# Designing an antibody against an invasion associated locus B protein

The target is an invasion associated locus B family protein from Rhizobiaceae, possibly a single domain of it.

Target sequence: MPVSRLIIALVALFYNTAPAFSADCVKWKAEVWDVEGGRAMTAHICQPAKGNDREALLYVQCGEPGKLVLNYDDGGRGDPPGGNPEWNGPAVISTGDQSQEETLSYQAMDGILFLPFGSDSAVLAMLKSGSQITVAPKDAAFKTVSFPLSGSTAALSKLIASCARN

Starting antibody variable domains: VH: EVQLVQSGAEVKKPGESLKISCQAFGYEYDNNAIEWIRQMPGQGLEWIGLILPDESEKNYNENFKGQATLSADKSSSTAYLQWSSLKASDTAMYFCARWQDNLAEGNTKMYWGQGTMVTVSS VL: DVVMTQTPLSLPVTPGEPASISCTSGQSVVPSPGFVPIHWYLQKPGQSPKLLIYKVSRRTSGVPDRFSGSGSGTDFTLKISRVEAEDVGVYFCSQSSFTSMTFGQGTKLEIK

The site combines a helical stretch near the target's C-terminus, around Ser157 to Arg165, with neighboring strands and loops, including Val32 to Met41 and Glu64 to Leu68. Heavy- and light-chain residues carry the prefixes H: and L:, while target residues have none. Numbering is sequential along each chain. All structures and outcomes here come from computation, not from measurement.

## Candidate 1

In the starting design, our first lead, H:Gln100 has no steady contact and H:Asp101 only grazes Gly66, Ile160, Cys163 and Ala164. What does H:Q100E/H:D101Y do?

Prediction: The effect is positive, and this becomes the current lead. H:Tyr101 hydrogen-bonds to the Gly66 backbone and packs against Ile160, Cys163 and Ala164, while H:Glu100 just brushes Ala164. An aromatic ring plausibly suits this nonpolar patch better than a carboxylate, though the two changes are not separated.

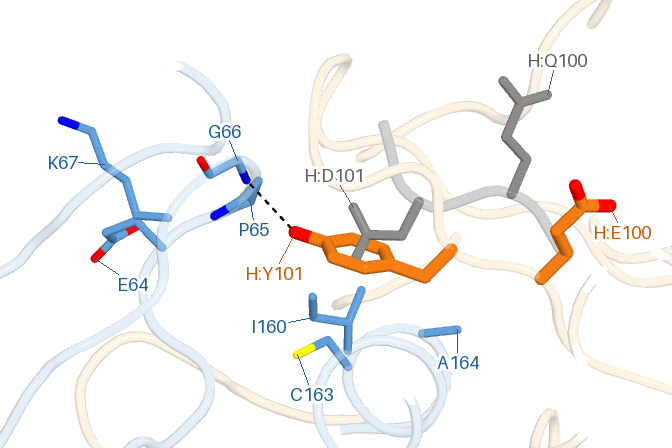
H:Q100E/H:D101Y near Gly66, Ile160, Cys163 and Ala164, with old side chains gray, new ones orange and target residues blue. These views use one predicted model apiece and draw its polar contacts as dashes; the text follows the consensus of the predictions, so the two can differ.

## Candidate 2

L:Met101 lightly touches Arg165. How does L:M101W fare?

Prediction: It is tolerated, and the lead stands. Tryptophan touches Arg165 just as lightly, so its extra bulk apparently adds little.

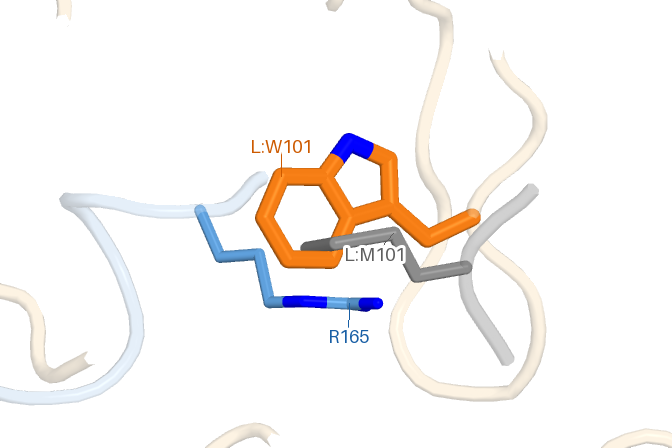
L:M101W beside Arg165.

## Candidate 3

H:Leu52 packs against Lys158, and L:Pro37 grazes Arg165. What follows from H:L52T/L:P37I?

Prediction: The calculation sees little difference, so neither change is kept. Neither new residue holds a steady contact, which suggests that the old contacts contribute only modestly.

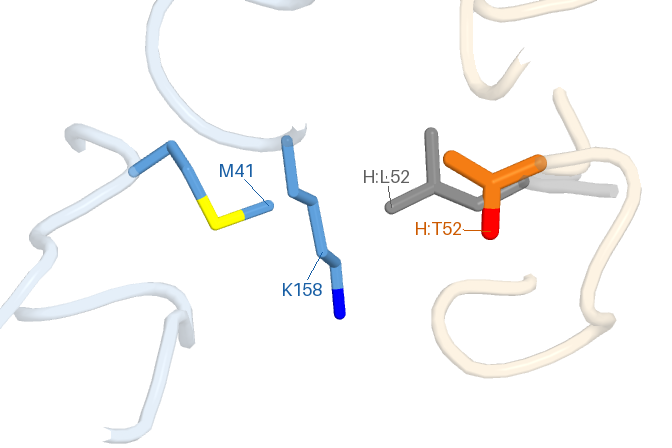
H:L52T with Met41 and Lys158.

## Candidate 4

H:Thr108 rests against Ala164. Does H:T108I alter the picture?

Prediction: The effect is neutral, leaving the lead as it is. Isoleucine also packs on Ala164, and either branched side chain seems able to cover that small surface.

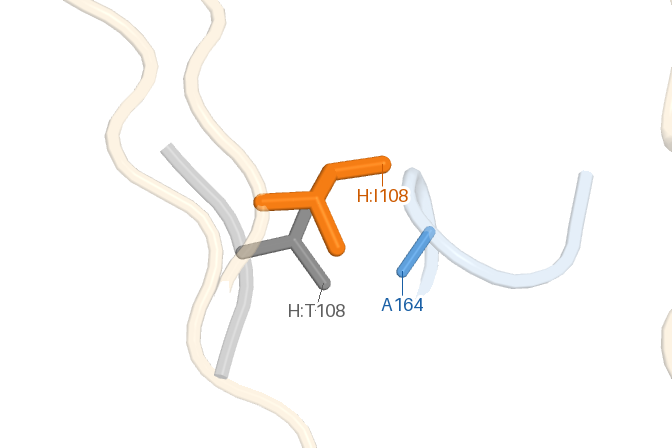
H:T108I beside Ala164.

## Candidate 5

L:Ser96 packs against Arg165 and hydrogen-bonds to its backbone. L:Phe98 lies against Val32, Met41 and Ser162, and its own backbone bonds to Arg165. What happens with L:S96K/L:F98L?

Prediction: The pair is predicted to be severely damaging and is dropped. No reliable binding mode emerges. A long, positive lysine may crowd and repel Arg165, but the loss of the aromatic ring could also contribute.

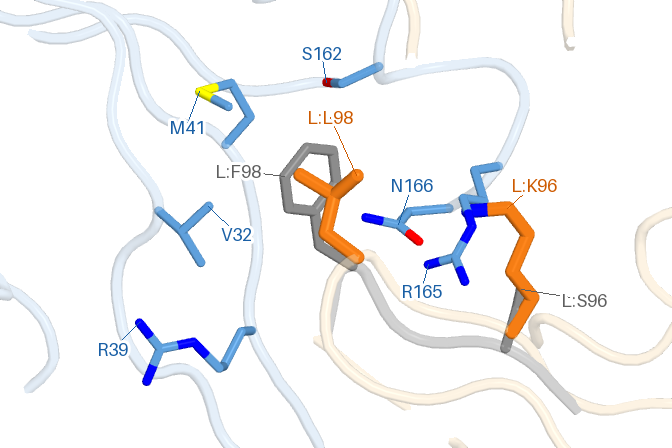
L:S96K/L:F98L with Val32, Met41, Ser162 and Arg165.

## Candidate 6

H:Leu103 nestles among Gly66, Lys67, Leu68, Ser119 and Ile160, while L:Met101 skims Arg165. How does H:L103A/L:M101Y compare with the lead?

Prediction: The calculation strongly disfavors it and cannot place the antibody with confidence. Since L:101 already accepts tryptophan, the likelier cause is that alanine leaves the leucine's pocket underfilled, though neither change is tested alone.

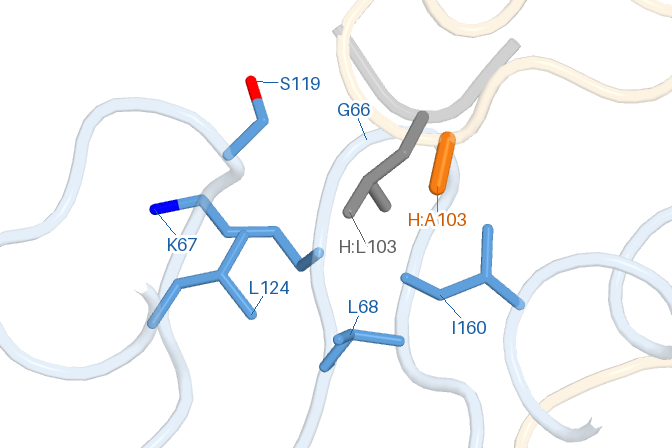
H:L103A with Gly66, Leu68, Ser119 and Ile160.

## Candidate 7

H:Tyr101 bonds to the Gly66 backbone and covers Ile160, Cys163 and Ala164. What is the effect of H:Y101R?

Prediction: It is strongly negative, so tyrosine stays. The complex becomes too uncertain to read contacts from. Arginine probably brings a charge onto a largely nonpolar surface without reproducing the ring's fit.

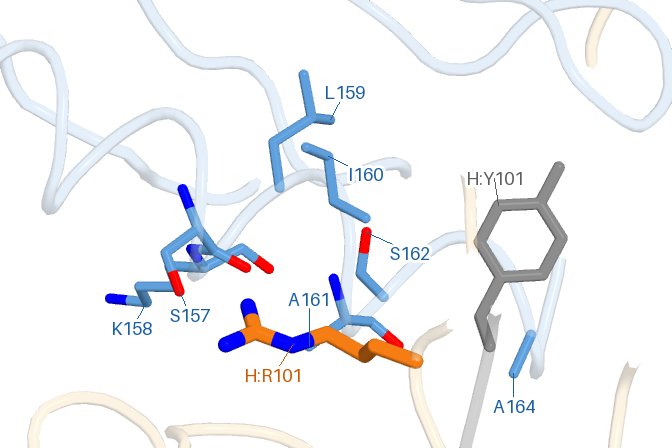
H:Y101R near Ile160, Ala161 and Ala164.

## Candidate 8

H:Glu35 packs against Arg165 and forms a salt bridge with it. What does H:E35R bring?

Prediction: This change is heavily disfavored and set aside. No dependable pose is found, presumably because an attractive charge pair gives way to two positive groups facing each other.

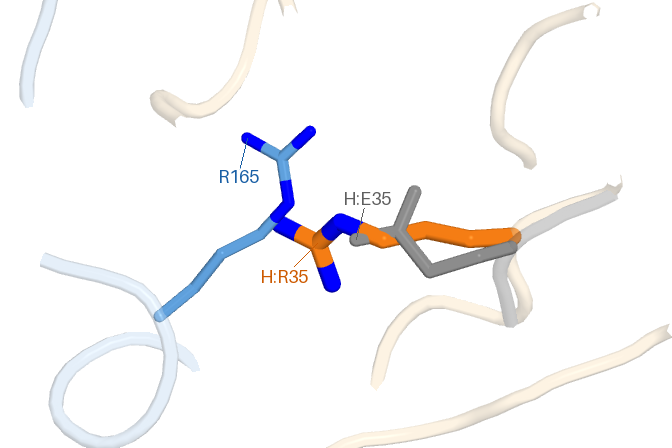
H:E35R beside Arg165.

## Candidate 9

L:Lys55 hydrogen-bonds to the backbones of Cys163 and Asn166 and packs against the latter. How does L:K55V fare?

Prediction: It is tolerated without displacing the lead. Valine gives up those bonds and packs on Pro65. The new nonpolar contact may compensate, or the bonds may be worth little in competition with water.

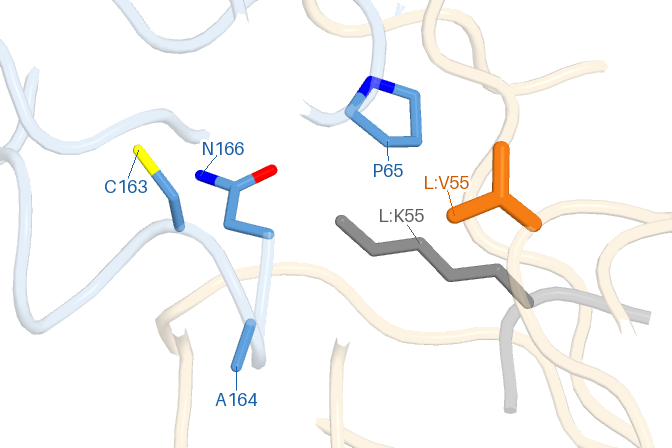
L:K55V with Pro65, Cys163 and Asn166.

## Candidate 10

The lead still pairs H:Glu35 with Arg165. What about H:E35Y?

Prediction: Tyrosine is predicted to be very damaging, and glutamate remains. Again there is no trustworthy pose. With a neutral replacement also faring badly, repulsion cannot be the whole story: the position probably needs the salt bridge, lacks room for larger residues, or both.

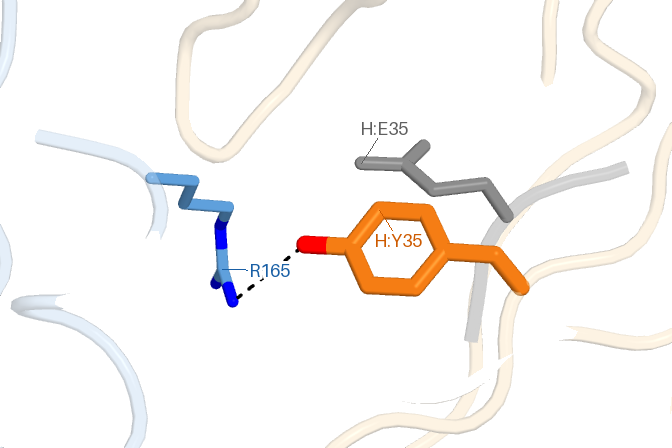
H:E35Y beside Arg165.

## Candidate 11

L:Ser32 has no steady target contact in the current lead. Does L:S32D matter?

Prediction: Its effect is negligible, and it is not carried forward. Aspartate finds no lasting partner either, so the added charge likely stays in solvent.

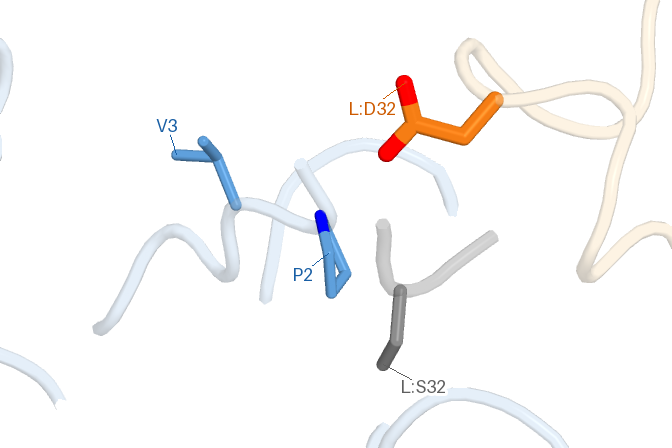
L:S32D with Pro2 and Val3.

## Candidate 12

H:Leu103 contacts Gly66, Lys67, Leu68, Ser119 and Ile160. How does the calculation treat H:L103I?

Prediction: The effect is negative, so leucine is retained. Isoleucine keeps most of these contacts but loses Lys67. The two residues are equal in size and similarly hydrophobic, so the pocket appears sensitive to where the side chain branches.

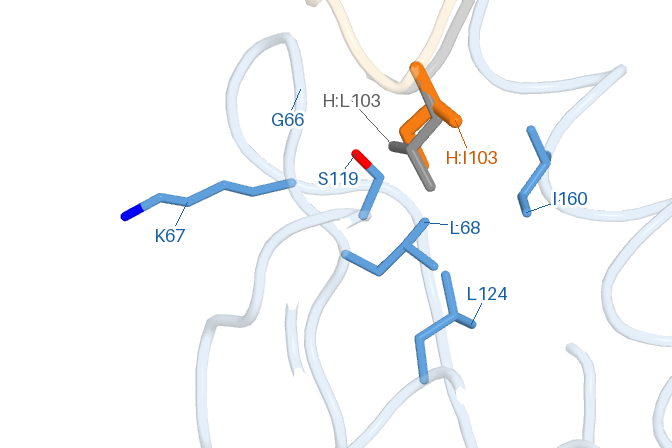
H:L103I with Gly66, Lys67, Leu68, Ser119 and Ile160.

## Candidate 13

H:Glu55 makes no consistent contact with the target. What comes of H:E55D?

Prediction: It is advantageous and becomes the current lead. H:Asp55 forms a salt bridge with Lys158, as does H:Glu57, while H:Ser56 loses its hydrogen bond to that lysine. H:Thr108 also gains a bond to the Ala164 backbone. The charge is unchanged, so the shorter side chain probably positions it better.

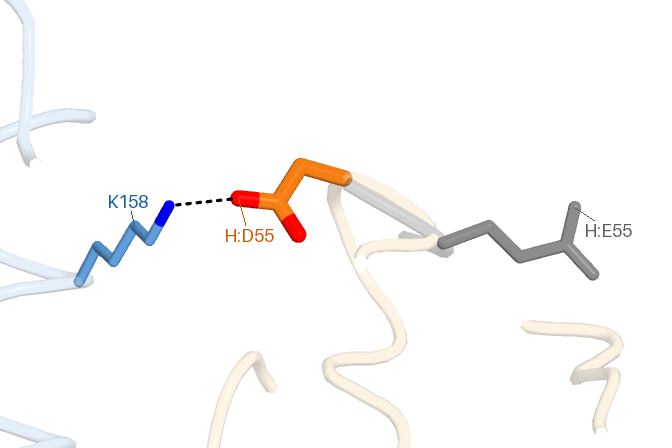
H:E55D beside Lys158.

## Candidate 14

L:His39 packs against Arg165 and hydrogen-bonds to its backbone. What is the result of L:H39D?

Prediction: The calculation disfavors it, and histidine stays. Aspartate makes no steady contact, despite carrying the opposite charge to Arg165. It may be too short to replace the ring's packing and hydrogen bond.

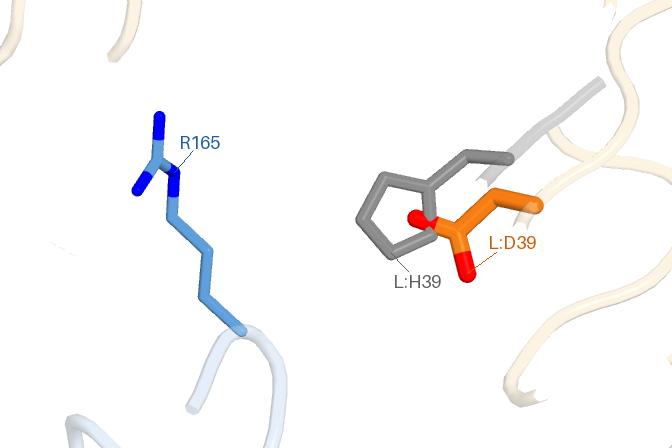
L:H39D beside Arg165.

## Candidate 15

H:Asn31 grazes Lys158 and Ala161, and L:Phe98 now packs against Val32, Arg39, Ala40, Met41 and Asn166. How does H:N31D/L:F98V perform?

Prediction: The net effect is neutral, and the lead is unchanged. H:Asp31 packs against Ser157 and Lys158, hydrogen-bonding to the serine and to the lysine's backbone. L:Val98 keeps the packing except at Asn166 and makes a backbone hydrogen bond to Arg165. A gain may offset a loss, but a ring at L:98 seems dispensable here, which points toward the lysine as the problem in candidate 5.

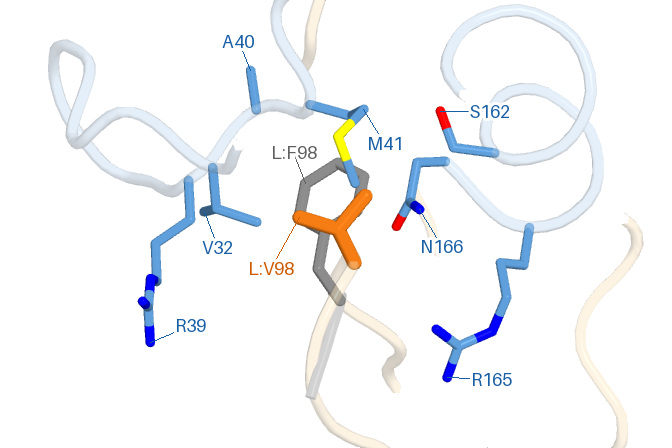
L:F98V with Val32, Arg39, Ala40, Met41, Arg165 and Asn166.

## Candidate 16

In the current lead, H:Leu52 only brushes Lys158. What does H:L52Y do?

Prediction: The calculation favors it, and it takes the lead. Tyrosine packs against Lys158, while a few light-chain packing contacts fall away. A broad ring probably covers the lysine's hydrocarbon stem better than leucine or threonine can.

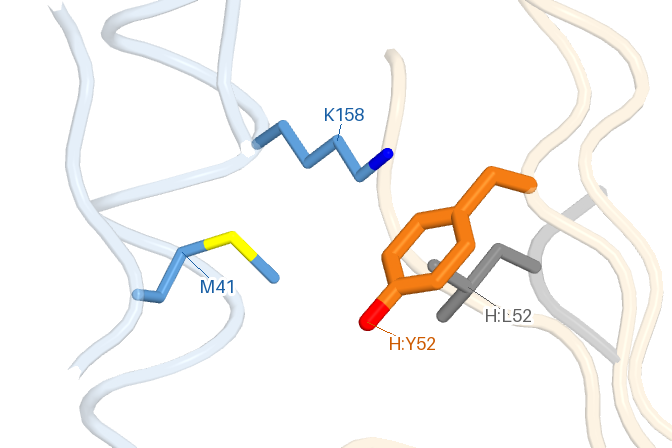
H:L52Y with Met41 and Lys158.

## What the target wants from a binder

The best design overall is candidate 16, carrying H:L52Y/H:E55D/H:Q100E/H:D101Y. It is predicted to be far better than the start, and its interface is modelled with confidence.

Final sequences: VH: EVQLVQSGAEVKKPGESLKISCQAFGYEYDNNAIEWIRQMPGQGLEWIGLIYPDDSEKNYNENFKGQATLSADKSSSTAYLQWSSLKASDTAMYFCARWEYNLAEGNTKMYWGQGTMVTVSS VL: DVVMTQTPLSLPVTPGEPASISCTSGQSVVPSPGFVPIHWYLQKPGQSPKLLIYKVSRRTSGVPDRFSGSGSGTDFTLKISRVEAEDVGVYFCSQSSFTSMTFGQGTKLEIK

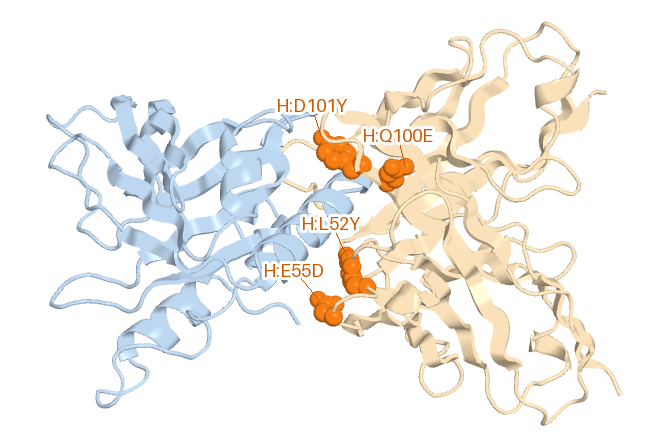
The final complex, with the target pale blue, the antibody pale orange and side chains that differ from the start as orange spheres.

Around Arg165, the predictions favor glutamate at H:35 for the salt bridge and histidine at L:39 for close contact. H:Trp99 packs alongside, and L:Ser96, L:Ser97 and L:Ser100 supply hydrogen bonds. Around Lys158, they favor aspartate at H:55, working with H:Glu57, and tyrosine at H:52.

The patch around Gly66 and Ile160 is best served in these models by tyrosine at H:101 and leucine at H:103. L:98 offers a hydrophobic side chain to Val32 and Met41, though apparently not necessarily an aromatic one. H:108, L:32, L:55 and L:101 each accept a substitution without predicted benefit.

The calculations argue against arginine or tyrosine at H:35, arginine at H:101, isoleucine at H:103 and aspartate at L:39. Alanine at H:103 and lysine at L:96 are also suspect, although each is seen only alongside another change.